Q: The target is 2-amino-4-hydroxy-6-hydroxymethyldihydropteridine diphosphokinase from Thermoclostridium stercorarium: MDDIILSLGSNIGDREKNLKTALYHIIQNPCISLVAVSNIYNTEPVGYVDQGPFLNLCVSIQTTLNPYELLSSLQNIERLMQRERNIRWGPRNIDIDIIFYRDEVINEENLIIPHPRYKERNFVIIPLLDICEKALIPKFKSMIRQEGRVELYRKFNLNELLEEVKIIQNSKIFL

The starting minibinder is: MAELSEELQNQLEVLLELYRIAVKRSGENAEQGRRYRILLIRVMMKILKREGGLSEEEAEEVVERYLRRI

A model of the two together, with the target as the first chain:
């Protein structure tokens, strides 16, 4: 696989705004560029059900960052967005996970690629089908589980992302 | 020159506009501008070859046309 795939999720606050704001921060890194973005899906949490429903999407990127530098950059975005909420010590409003980094296989204490549980997660697999290479669609479809309900929430694409980026940029005039 | 579908043309136009926004946001930082430009080229090449079915040479010609706009 030649793709670098991220999975984004939010289950707190304005979930859709959180996803779009995270994508905005990702593309503001001069070492990262977007290739494709999936639709947005409403999903049930896997495992215990004492969390609210998520909104999830996947995005494909190109980057000059190595996997560890990419991880650090994405973690900085998660922390930045927590601060923008003005709620210190609260739960994160955004989760950003690296699912694949091309053909890399990494099994380290703080970084495992491919993501160790992606095959168990319909909320990763189903958005991934929107943006993956066509030859890989049958493989990923075969991983879809009966558990972990995922429903289309909103059609989304690069055109809609562009319009959201313009809105966010205008609202942050003094950054 | 290969003929591009309307969908592919729209995708390239969006990528170019996202690039312009990112460069403007970076201010006059020439090094960051160069990094954004390199990545834009890589993304356009990838999309043209994978989605458009273009050869390496055909994709390069299209990318050069888009880059002249910036």

A: All structures and binding effects here are computed, not measured.

Q: What does p.Leu18Ile do in the binder's first helix?

A: It brings a predicted loss. Leu18 packs against the target's Leu162 and Val165, whereas the isoleucine variant has no reliable pose. Branching nearer the backbone may fit this greasy patch poorly.

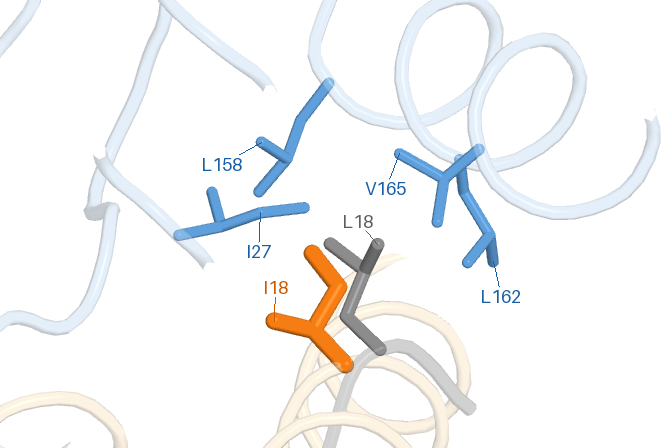
Binder p.Leu18Ile near target Ile27, Leu158, Leu162 and Val165, with the old side chain gray, the new one orange and target residues blue. Only one of the repeated predictions is pictured each time, with dashes for its possible hydrogen bonds; the text follows the consensus of the predictions, so the two can differ.

Q: And p.Leu18Ile + p.Gln32Arg + p.Val43Lys?

A: The modelled interaction gets much weaker, again with uncertain placement. In the starting design, second-helix Gln32 rests on target Pro30, and Val43 on target Val35 and Gln62. Charges may be unwelcome there, but neither is tested alone.

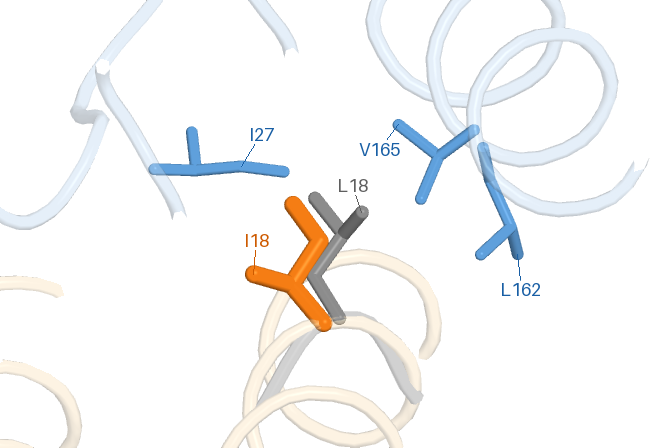
Binder p.Leu18Ile, overlaid on the earlier pose, near target Ile27, Leu162 and Val165.

Q: What about p.Arg42Gln in the second helix?

A: That is a predicted gain, and it becomes the working design. Arginine only grazes target Thr64, glutamine only grazes target Gln62, and binder Ile47 loosens against target Val35, so the contacts do not explain the gain.

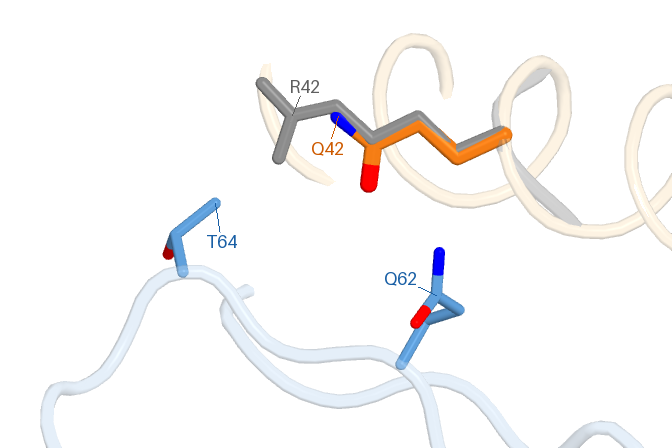
Binder p.Arg42Gln beside target Gln62 and Thr64.

Q: How does p.Tyr36Ser + p.Val43Ser + p.Ile47Val compare with that?

A: Predicted binding is about unchanged, so the working design stays. Tyr36 hydrogen-bonds to the target's Gln28 backbone and packs on Asn29 and Pro30; Ser36 bonds to the Pro30 backbone instead. Ser43 trades valine's packing for a hydrogen bond to target Ser33, and either residue at 47 just brushes target Val35. Gains and losses may cancel.

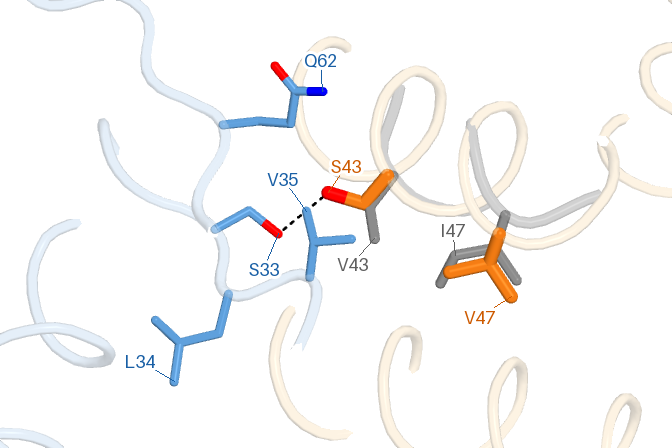
Binder p.Val43Ser + p.Ile47Val near target Ser33, Leu34, Val35 and Gln62.

Q: What comes of p.Ile21Leu + p.Ala22Lys + p.Val43Ser + p.Leu48Ala?

A: The modelled interaction gets stronger, and all four join the working design. Where Ala22 made no lasting contact, Lys22 packs on target Gln28 and hydrogen-bonds to the backbone of Ile27, Asn29 and Ile32. Its positive tip plausibly suits the carbonyls at the end of that target helix. Ser43 bonds to target Ser33 and the Leu34 backbone. Position 21 swaps packing on target Val165 for a bond from its own backbone to Gln169, while 48 stays off the interface. No single mutation can take the credit.

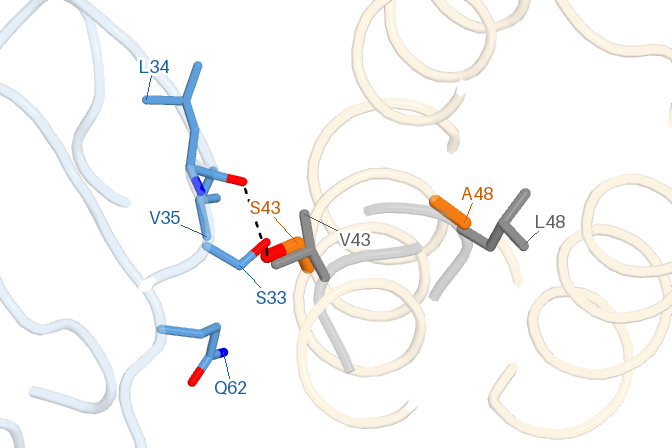
Binder p.Val43Ser + p.Leu48Ala with target Ser33, Leu34, Val35 and Gln62.

Q: Where does p.Leu18Ile + p.Leu21Tyr + p.Tyr36Ile + p.Arg50Asn lead?

A: To a predicted loss. Ile18 only skims target Ile27 and Leu162, and neutral Asn50 gives up arginine's salt bridges to target Asp3 and Glu133. Tyr21 lies against target Leu162, Lys166 and Gln169, and Ile36 keeps the Pro30 contact, but apparently these cannot compensate.

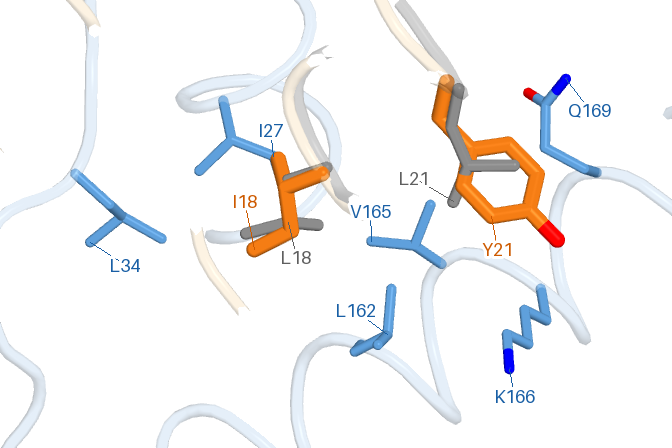
Binder p.Leu21Tyr + p.Leu18Ile among target Ile27, Leu34, Leu162, Val165, Lys166 and Gln169.

Q: What happens with p.Leu39Arg in the second helix?

A: The predicted loss is large. Leu39 nestles among target Cys31, Ile32, Gln62, Thr63 and Thr64. Arginine keeps Cys31 and adds packing and a backbone hydrogen bond with Ser33, but leaves the rest. The hollow seems to need a compact, nonpolar side chain.

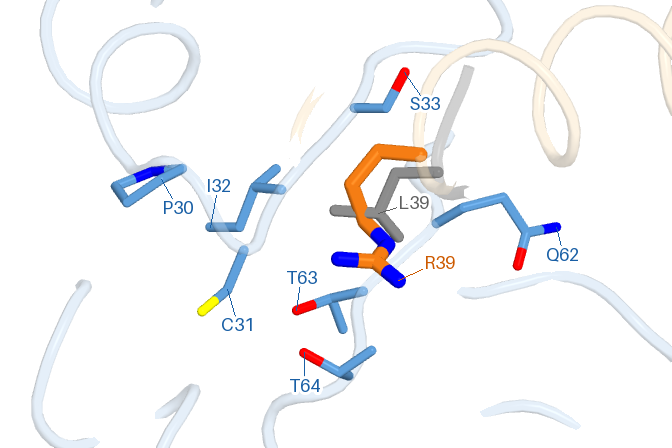
Binder p.Leu39Arg beside target Pro30 to Ser33 and Gln62 to Thr64.

Q: How does p.Val14Ile + p.Lys22Ile + p.Arg25Leu + p.Lys46Arg fare?

A: It makes the modelled interaction far weaker. Ile14 keeps valine's contacts with target Leu158, Asn159 and Leu162, and Leu25 adds target Tyr24 to Gln169. Ile22, however, packs on target Ile27 without lysine's hydrogen bonds. Lys46 pairs with target Asp2 and Asp3, whereas Arg46 takes Asp3 and Glu133, and binder Arg50 loses its bridges to them. The arginines may compete, though the causes cannot be separated.

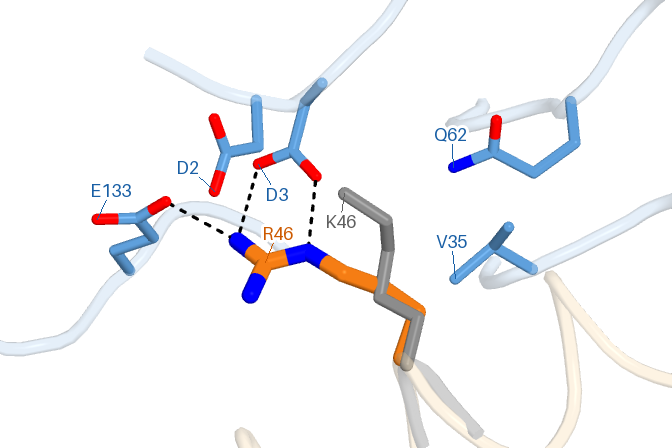
Binder p.Lys46Arg near target Asp2, Asp3, Val35, Gln62 and Glu133.

Q: What about p.Arg50Tyr alone?

A: The modelled interaction weakens. A hydrogen bond to target Asp2 replaces the salt bridges to Asp3 and Glu133. As with asparagine, this suggests that the acidic patch prefers a positive partner.

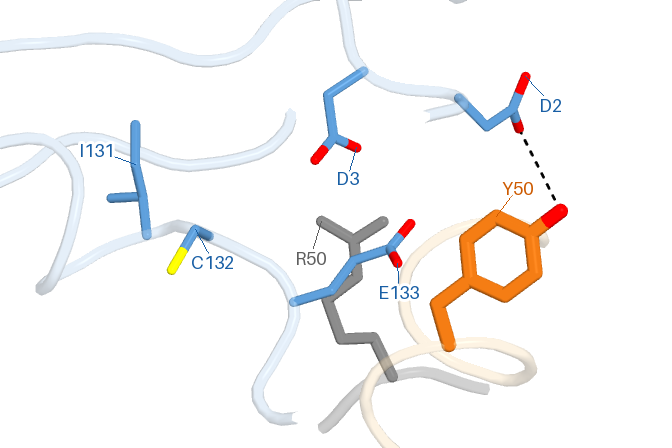
Binder p.Arg50Tyr near target Asp2, Asp3, Ile131, Cys132 and Glu133.

Q: And p.Leu15Met + p.Leu39Tyr + p.Ser43Ala?

A: A large predicted loss follows, with no dependable pose. In the working design, Leu15 packs on target Leu34. Tyrosine may crowd the hollow around binder position 39, and alanine lacks Ser43's hydrogen-bonding hydroxyl, but these are inferences.

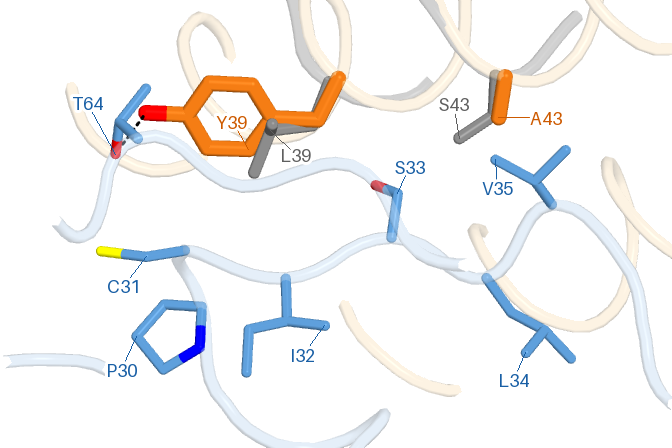
Binder p.Leu39Tyr + p.Ser43Ala beside target Pro30 to Val35 and Thr64.

Q: What is the effect of p.Glu17Asp + p.Leu21Tyr + p.Tyr36Phe?

A: Modelled binding drops sharply. Asp17 still touches target Leu162 and Phe36 still touches Pro30, while Tyr21 spreads over target Leu162, Val165, Lys166 and Gln169. Yet binder Gln11, Leu15 and Lys22 lose their packing on target Leu158, Leu34 and Gln28, respectively. The bulky ring might displace the first helix, though it is never tested alone.

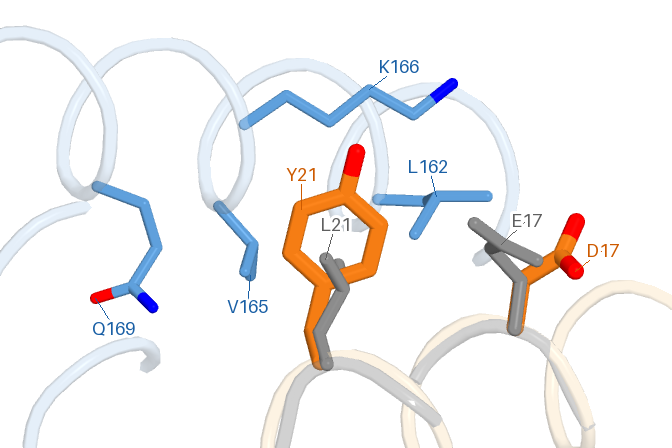
Binder p.Leu21Tyr + p.Glu17Asp facing target Leu162, Val165, Lys166 and Gln169.

Q: What does p.Val14Arg + p.Leu21Tyr + p.Leu39Ile + p.Ile47Phe give?

A: A much weaker modelled interaction, and no trustworthy placement. Val14 sits against target Leu158 and Leu162, an unlikely home for a charge. The other mutations reshape the side chains facing target Gln169, Cys31 and Val35, so any could contribute.

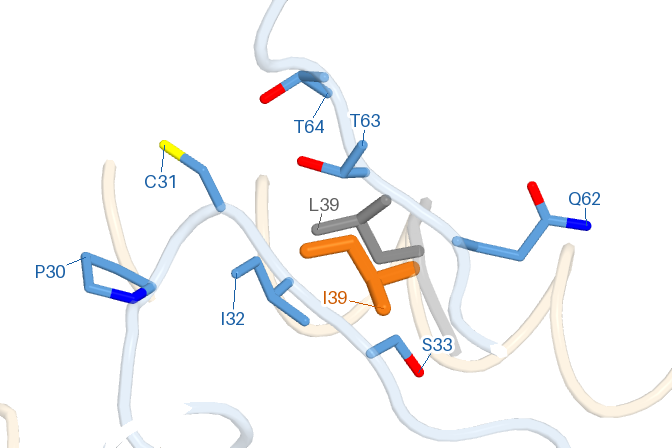
Binder p.Leu39Ile, overlaid on the earlier pose, near target Pro30 to Ser33 and Gln62 to Thr64.

Q: What if p.Lys22Glu reverses that charge?

A: The result is a predicted loss. Glutamate hardly reaches target Ile27, Gln28 and Pro30, and cannot donate lysine's hydrogen bonds to the backbone carbonyls. Binder Arg25 gains bonds to target Gln28, seemingly too little to compensate. This single mutation supports a role for the lysine itself.

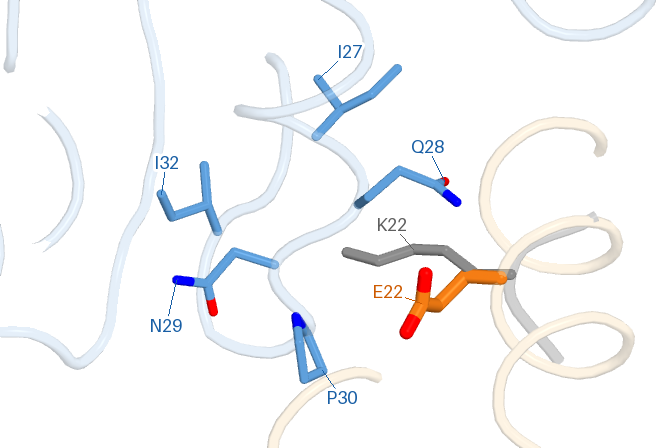
Binder p.Lys22Glu beside target Ile27, Gln28, Asn29, Pro30 and Ile32.

Q: How about p.Asn10Thr + p.Leu18Gln + p.Leu39Trp + p.Ser43Thr?

A: The predicted loss is severe, and the pose is unresolved. The mutations touch Asn10's hydrogen bond to target Asn159, both leucine anchors and Ser43's bonds to the target strand. Polar glutamine and bulky tryptophan are plausible misfits, but neither is isolated.

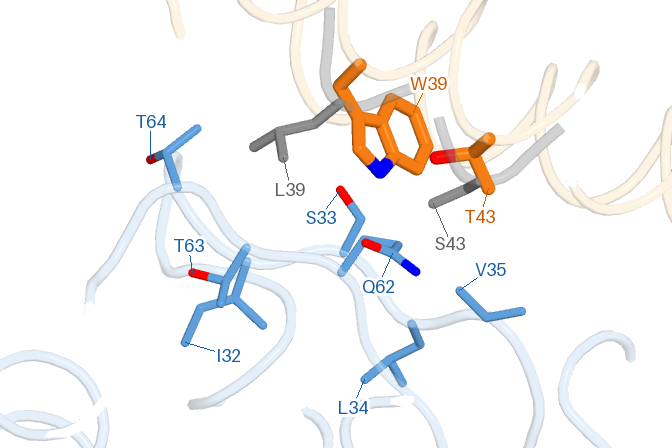
Binder p.Leu39Trp + p.Ser43Thr near target Ile32 to Val35 and Gln62 to Thr64.

Q: What does p.Arg25Gln do in the first helix?

A: It leaves the modelled interaction essentially level and is not kept. Arginine packs on target Gln169, while glutamine lightly touches Tyr24, Gln28 and Gln169. The charge appears dispensable here.

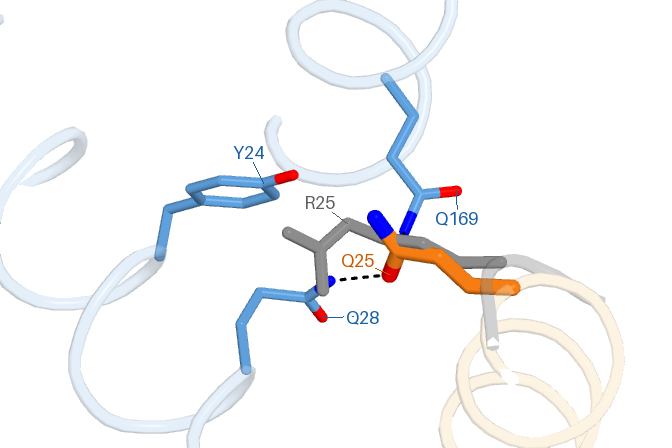
Binder p.Arg25Gln near target Tyr24, Gln28 and Gln169.

Q: And p.Arg25Ala + p.Glu28Leu + p.Tyr36Ser?

A: This is a predicted gain, and all three are kept. Ala25 still meets target Gln169. In the binder's loop, Glu28 had no steady contact, but Leu28 packs on target Pro30, which position 36 now only grazes. Binder Leu21 also gains packing on target Val165, and Arg35 on Thr64. Leucine may take over covering the proline ring, though the credit belongs to the combination.

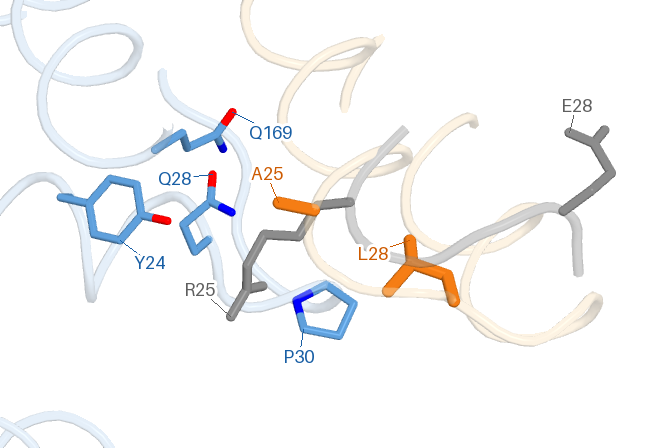
Binder p.Arg25Ala + p.Glu28Leu with target Tyr24, Gln28, Pro30 and Gln169.

Q: Which design is best overall?

A: That last variant, with a confidently modelled interface and a large predicted gain over the start. It carries p.Ile21Leu + p.Ala22Lys + p.Arg25Ala + p.Glu28Leu + p.Tyr36Ser + p.Arg42Gln + p.Val43Ser + p.Leu48Ala.

Its sequence is: MAELSEELQNQLEVLLELYRLKVKASGLNAEQGRRSRILLIQSMMKIAKREGGLSEEEAEEVVERYLRRI

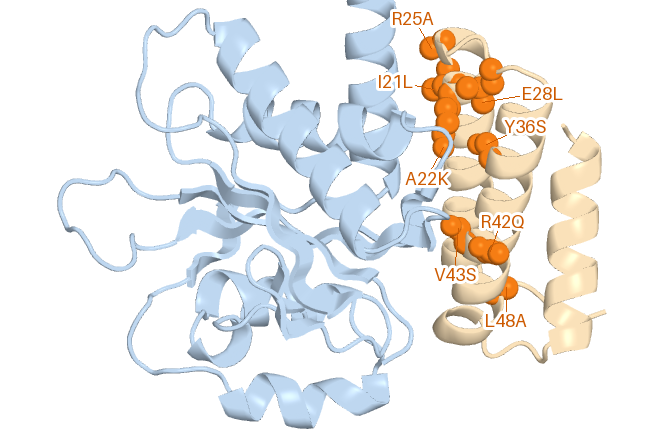
The whole final complex, with the target pale blue, the binder pale orange and side chains that differ from the start as orange spheres.

Q: What does this target want from a binder?

A: The predictions favor modestly sized nonpolar side chains at binder positions 14, 18 and 21, against target Leu158, Leu162 and Val165, and leucine at 39 in the hollow by target Cys31 and Thr64. Single mutations support both Leu18 and Leu39. They also support Lys22, facing the backbone of target Ile27, Asn29 and Ile32, and Arg50, which joins Lys46 at the target's acidic Asp2, Asp3 and Glu133.

Binder Ser43 against target Ser33 and Leu28 on target Pro30 are favored only within combinations. Glutamine is preferred to arginine at 42 for unclear reasons, and positions 25 and 36 tolerate small residues.

The predictions argue against isoleucine at 18, arginine at 39, a negative charge at 22 and a neutral residue at 50. Aromatic rings at 21 or 39 are also suspect, although they appear only alongside other mutations.